# Fitting a minibinder to a response regulator receiver protein

How can a small protein grip a surface that is partly oily and partly charged? That was the problem posed by this site on a bacterial response regulator receiver protein. Nonpolar side chains along one helix offered something to bury, but nearby lay acidic and basic groups, which are costly to pull out of water without a partner.

The target sequence: MEKKSILIIDDDPLTCTVIKNHLRNSMYTSTCLRKGTTASELLFRTPDDFSLIFLDRVLPDIDSSALLKSLKTHPTLRAIPVIMITANAEKSEKINAFQNGIYDLLMKPLDKKLLLLVIKRALEDSRNLVLC

The starting binder, 86 residues long: SAELRADLRAALAANGGSVDAFLEDVFKKYGMYRLLPYISEDSYNDFIATSRAVDTSDPLDVEYLVDLFTVFREYALEKKAEAEAQ

Structure prediction before any mutation:
Amino acid sequence: MEKKSILIIDDDPLTCTVIKNHLRNSMYTSTCLRKGTTASELLFRTPDDFSLIFLDRVLPDIDSSALLKSLKTHPTLRAIPVIMITANAEKSEKINAFQNGIYDLLMKPLDKKLLLLVIKRALEDSRNLVLC
Amino acid sequence: SAELRADLRAALAANGGSVDAFLEDVFKKYGMYRLLPYISEDSYNDFIATSRAVDTSDPLDVEYLVDLFTVFREYALEKKAEAEAQ
Repeated sequence: MEKKSILIIDDDPLTCTVIKNHLRNSMYTSTCLRKGTTASELLFRTPDDFSLIFLDRVLPDIDSSALLKSLKTHPTLRAIPVIMITANAEKSEKINAFQNGIYDLLMKPLDKKLLLLVIKRALEDSRNLVLC
Repeated sequence: SAELRADLRAALAANGGSVDAFLEDVFKKYGMYRLLPYISEDSYNDFIATSRAVDTSDPLDVEYLVDLFTVFREYALEKKAEAEAQ
């Protein structure tokens, strides 16, 4: 069975540790990057490598909203569901993120059951759009 | 390192698998309280809440807790080094 590959973009290495643990023995694999510029370079170079992106709201080097917009304007990358991760967000920040095309938003600390549910939903919804 | 991981397993066992007691001991032993000013409130709270959710009766989850502390400590040291270089 072919595993789905997930990209995790968060400067806090705890996020990588948590998600990899929650995905242990799942059908998913994951790659962690701590900087938005590195993630952008990888995604644009290999746009077919990942099926889902976790994106932290705050990155040390670039505006995560700008990264999101660049992905959603790209003909291939726009199809990849983006799930935003945050410790805190005001209502206006949540609305803006959804307007910019995130699939969903998750609050830290990341619950295992909710994480797996959102991944499954995002991948199913992505697959259904392609088929239609 | 292998030595750090062994010490962390021993500290958890010495505390009867209690995460709160474990964290207090290792925070003292590894000087973590002096590192906290370099760590954001959100990162600290995420680490504490995540650690408290670990079921230490499962050996795989003991390794996960060891990973969480190790990664948190390394990140705190990195942030301190960044602040001192400025």

All structures and binding outcomes here were computed, not measured. The binder met the target through its fourth and fifth helices, and each mutant was built from, and compared with, the best design so far.

## 1. D67H+Y75I

In terms of predicted binding, D67H+Y75I was a large step backward from the starting design. On the binder's fifth helix, D67 had only grazed target T17, while Y75 had hydrogen-bonded to target D11 and rested against D12 and P13. The mutant could not be placed reliably on the target. Losing the tyrosine ring may have mattered, but the histidine could also have contributed.

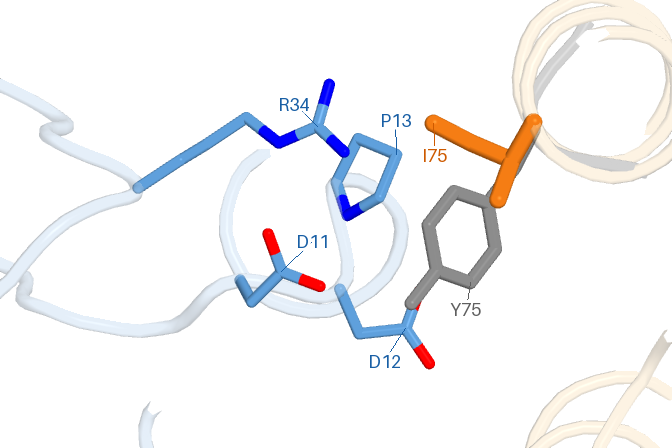
Y75I, laid onto the earlier design's pose near target D11, D12, P13 and R34, with the old side chain gray, the new one orange and target residues blue. Dashes in these pictures mark polar contacts in a single prediction; the discussion ignores those that don't recur across predictions.

## 2. S18D

For the S18D mutant, modelled binding improved. This binder loop position made no lasting contact with the target as serine or as aspartate, so the contacts did not explain the gain. S18D was carried forward.

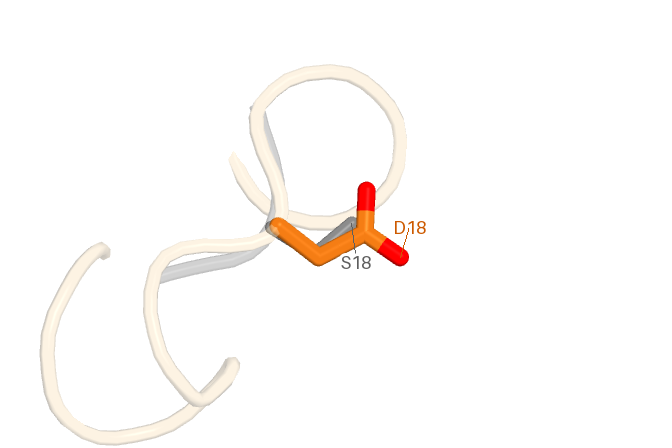
S18D, with no target residue close enough to draw.

## 3. I39A+T50N

I39A+T50N looked like an improvement in the predictions. Binder position 39, in a loop, stayed clear of the target. On the fourth helix, T50 had merely brushed target V18 and P109, whereas N50 settled against V18. Binder D46 also stopped crowding the like charge of target D12. Snugger packing and less repulsion could both have helped, though neither substitution could be credited alone. Both were kept.

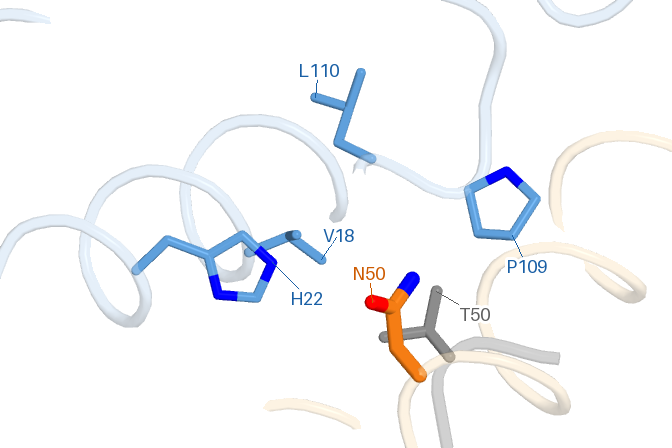
T50N beside target V18, H22, P109 and L110.

## 4. Y64N+E78A

The Y64N+E78A mutant was predicted to bind far less tightly than the best design so far. On the binder's fifth helix, Y64 had lain across target T17, V18 and N21, and E78 had formed a salt bridge with target R34. With a broad ring and a charge removed together, no trustworthy complex emerged, and the pair was discarded.

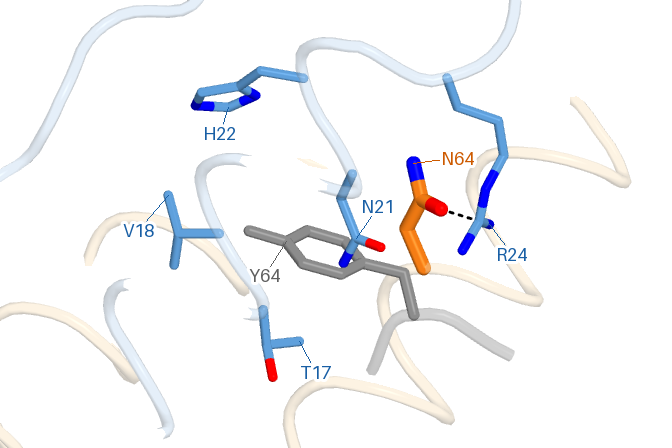
Y64N near target T17, V18, N21, H22 and R24.

## 5. E78Q

In the presence of E78Q, computed binding appeared diminished. Glutamine has nearly the shape of glutamate but no charge, and it failed to hold target R34. The effect spread: binder Y75 lost its hydrogen bond to target D11 and its contact with D12, and binder K79 lost its salt bridge to D11. A new backbone hydrogen bond from binder L60 to target R24 did not compensate. The glutamate, which stayed, seemed to steady its neighbours.

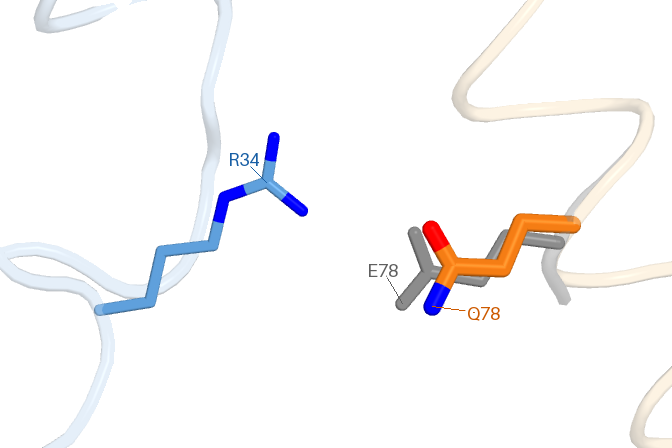
E78Q beside target R34.

## 6. F47Y+L68F

As modelled, F47Y+L68F was a major setback. Binder F47 and L68 had converged from the two helices on target L14, with L68 also touching T17. The mutant found no dependable binding position. An added hydroxyl or a bulkier ring may have been too much for this nonpolar centre, and neither was kept.

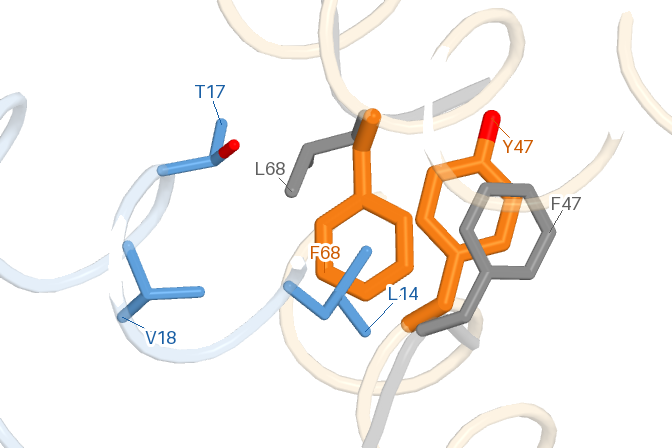
L68F and F47Y, laid onto the earlier design's pose near target L14, T17 and V18.

## 7. R34D+E74A

With R34D+E74A, binding probably improved, according to the calculation. This R34 was the binder's own, on its third helix, and E74 sat on its fifth. Neither position engaged the target before or after, although binder Y75 now also leaned on the target's R34. Rearranging the binder's surface charges may have helped indirectly, but the cause was unclear. Both substitutions were carried forward.

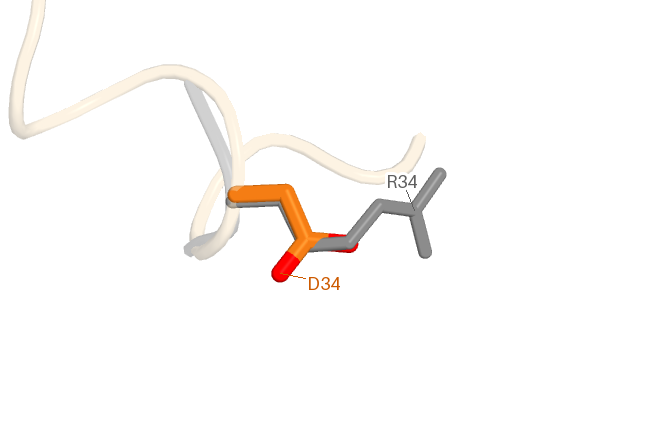
Binder R34D, with no target residue near enough to show.

## 8. N50V+Y75F

Honestly, N50V+Y75F looked like a wash in the predictions. Binder V50 kept the contact with target V18 and added P109. Binder F75 gave up the hydrogen bond to target D11, yet its ring lay against D11, D12, P13 and R34. Elsewhere, binder D58 lost a salt bridge to target R24. Set beside the isoleucine mutant, this hinted that the ring at 75 mattered more than its hydroxyl, though each came with another substitution. The best design so far stood.

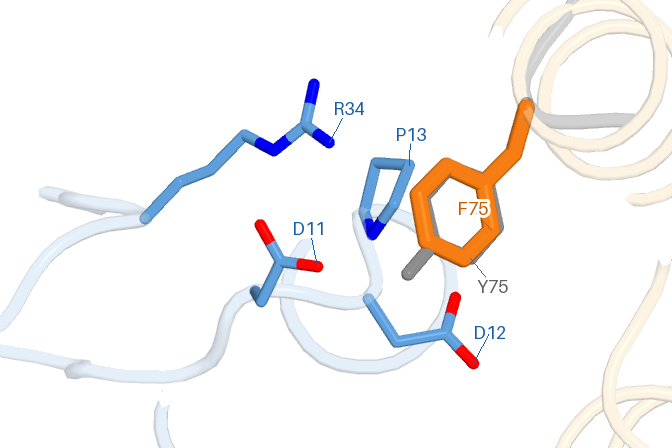
Y75F among target D11, D12, P13 and R34.

## 9. L60M+F72P

The L60M+F72P mutant was expected to bind much less tightly. On the binder's fifth helix, M60 still touched target R24 and added a backbone hydrogen bond to it, while P72 met target L14, which F72 had only skimmed. But binder D46 and F47 both let go of L14, and binder D58 lost its bridge to R24. Proline lacks the amide hydrogen a helix needs, so it may have distorted the interface, although the methionine could not be cleared. Both were dropped.

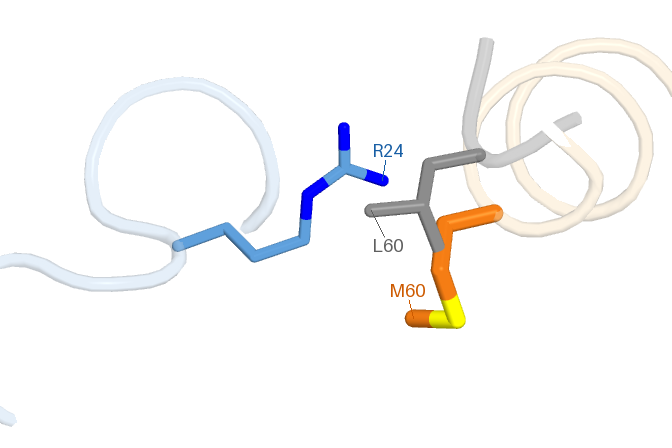
L60M beside target R24.

## 10. Y64T

With Y64T, predicted binding appeared sharply diminished. The binder's threonine touched and hydrogen-bonded to target N21, but no longer covered T17 and V18 as the ring had. Binder L68 also lost target T17, and binder D58 and D61 lost their salt bridges to target R24. A small polar residue apparently could not replace that broad surface, which fitted the earlier asparagine mutant too. Tyrosine stayed.

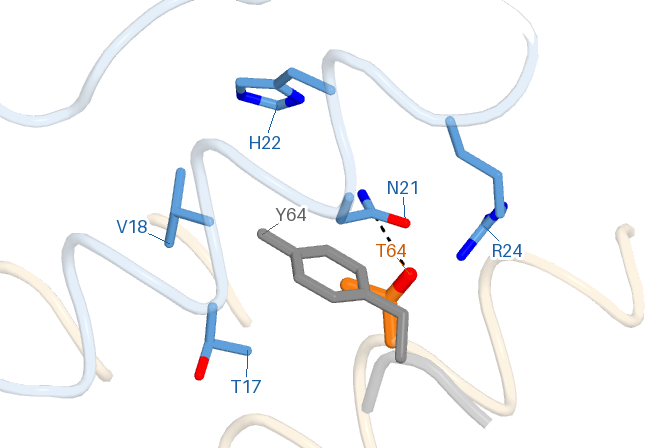
Y64T near target T17, V18, N21, H22 and R24.

## 11. D46W+V71M

In terms of computed binding, D46W+V71M was a step backward. Binder D46 had touched target L14 and K108, and tryptophan extended that reach to T15, V18, P109 and L110. However, binder A49 lost target P109, and binder M71 kept target P13 but lost L14. Binder Y75 gained packing against target D11, while binder E78 drew near that same acid's negative charge. The larger side chains may have displaced their neighbours, and neither was kept.

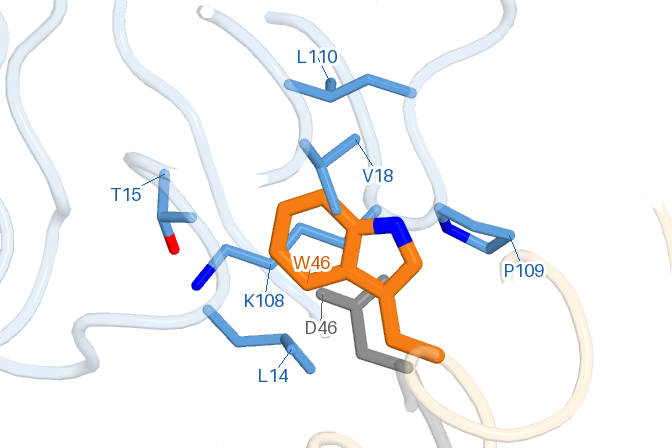
D46W among target L14, T15, V18, K108, P109 and L110.

## 12. D42L+F47R

For D42L+F47R, predicted binding deteriorated badly. On the binder's fourth helix, D42 had rested against target A87, and F47 against L14. No credible arrangement was found for the mutant, which was set aside. Arginine beside a leucine risks burying an unpaired charge, a plausible cause, though the loss of D42 may also have counted.

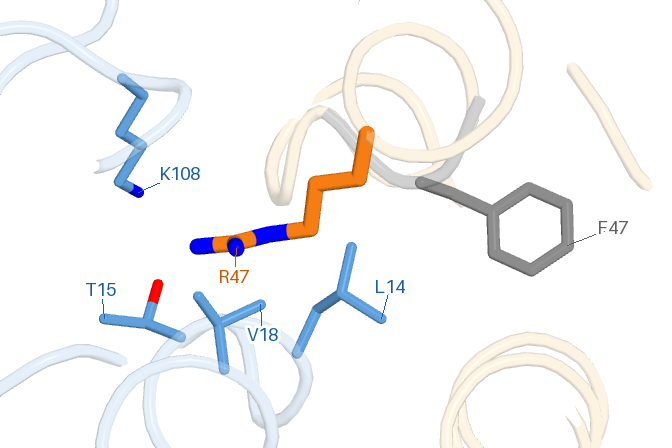
F47R, laid onto the earlier design's pose near target L14, T15, V18 and K108.

## 13. K79M

K79M looked like a big step backward in the modelling. Binder K79, on the fifth helix, had formed a salt bridge with target D11. Methionine offered a similar length without the charge, and the binder could no longer be positioned with confidence. Since nothing else was substituted, the positive charge seemed important, and lysine stayed.

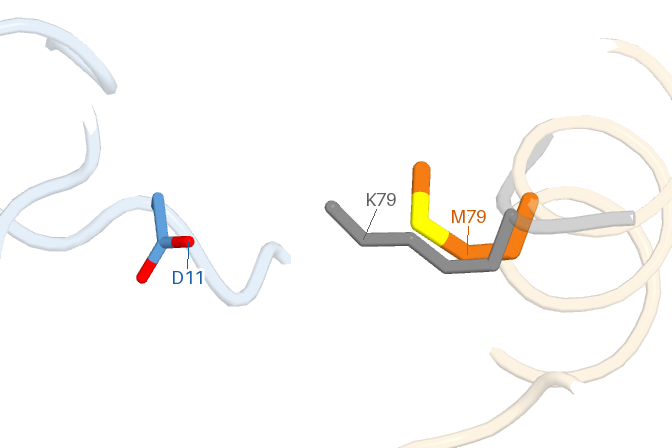
K79M beside target D11.

## 14. F72Y

The F72Y mutant was predicted to bind about as tightly as the best design so far. Binder F72 had hardly reached target L14, and tyrosine made no persistent contact, while binder K79 came close to the like charge of target R34. This marginal position seemed to have room for a hydroxyl but no use for it, so phenylalanine remained.

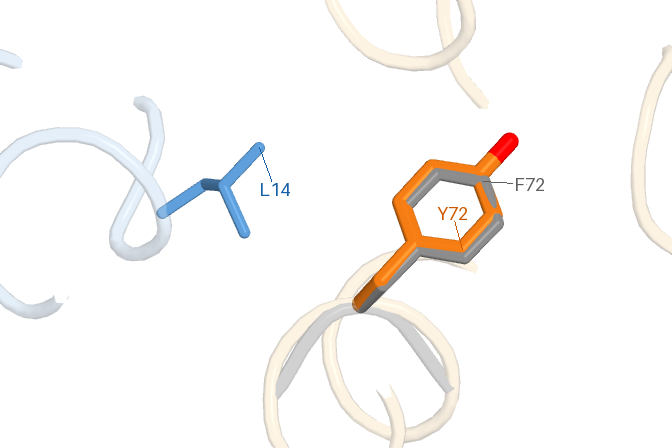
F72Y near target L14.

## 15. L60M+E78D

In the presence of L60M+E78D, modelled binding appeared greatly diminished. Binder M60 lay against target R24 as leucine had, but binder D78 lost the salt bridge to target R34. Aspartate kept the charge on a shorter arm, so, taken with E78Q, this suggested a need for both charge and reach. The methionine, never tried alone, may have contributed. Neither was retained.

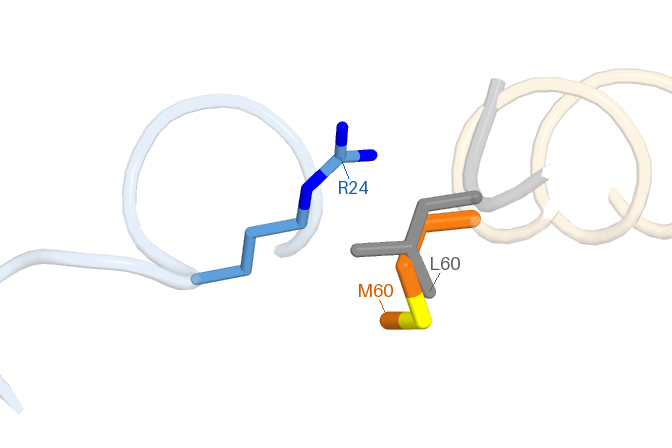
L60M next to target R24.

## 16. A49L+D67I

As far as predicted binding went, A49L+D67I was a large loss. Binder A49 had sat against target P109, and binder D67 at the fringe of target T17. The mutant had no well-defined placement and was discarded. Leucine may have overfilled alanine's space, or the aspartate, also replaced in the first mutant, may have mattered more than its faint contact implied.

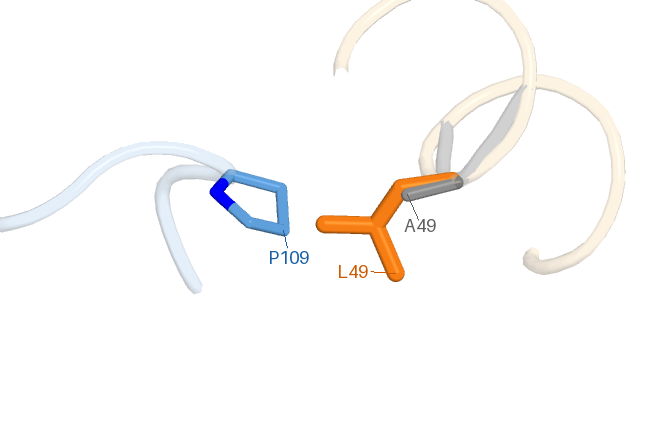
A49L, laid onto the earlier design's pose beside target P109.

## What this target wanted

The best design overall was the seventh mutant, carrying S18D+R34D+I39A+T50N+E74A. It had a confidently modelled interface and was predicted to bind far better than the start, although only N50, of the new residues, steadily touched the target.

Its sequence: SAELRADLRAALAANGGDVDAFLEDVFKKYGMYDLLPYASEDSYNDFIANSRAVDTSDPLDVEYLVDLFTVFRAYALEKKAEAEAQ

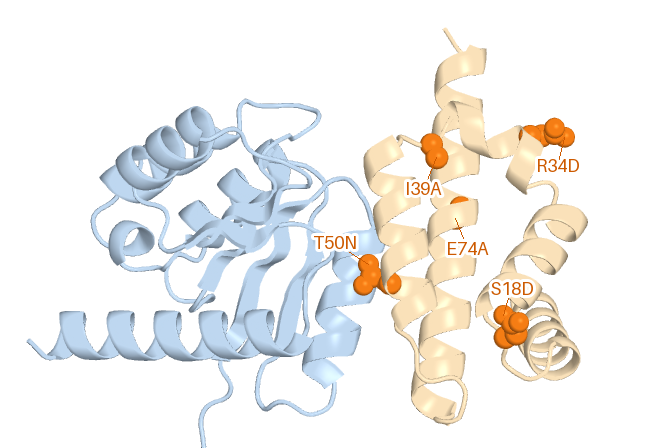
The final complex, with the target pale blue, the binder pale orange and side chains that differ from the start as orange spheres.

The predictions favored a close-fitting nonpolar centre, with binder F47, L68 and V71 around target L14. They favored a broad ring at binder 64 across target T17, V18 and N21, and another at 75 over target P13, where phenylalanine seemed tolerable. Along the binder's fourth helix, the favored design kept modest side chains: D42 at target A87, S43 hydrogen-bonded to D12, D46 by L14 and K108, A49 at P109 and N50 at V18.

Around that centre, the predictions favored matched charges: lysine at binder 79 for target D11, and glutamate at 78 for target R34. Binder D58 and D61 paired with target R24, with binder L60 alongside.

The clearest things to avoid, each tested alone, were shrinking binder Y64 and neutralizing E78 or K79. Paired substitutions also argued, less certainly, against extra bulk or polarity around target L14, a larger residue at binder 49, replacing binder L60 or D67, and proline within the fifth helix.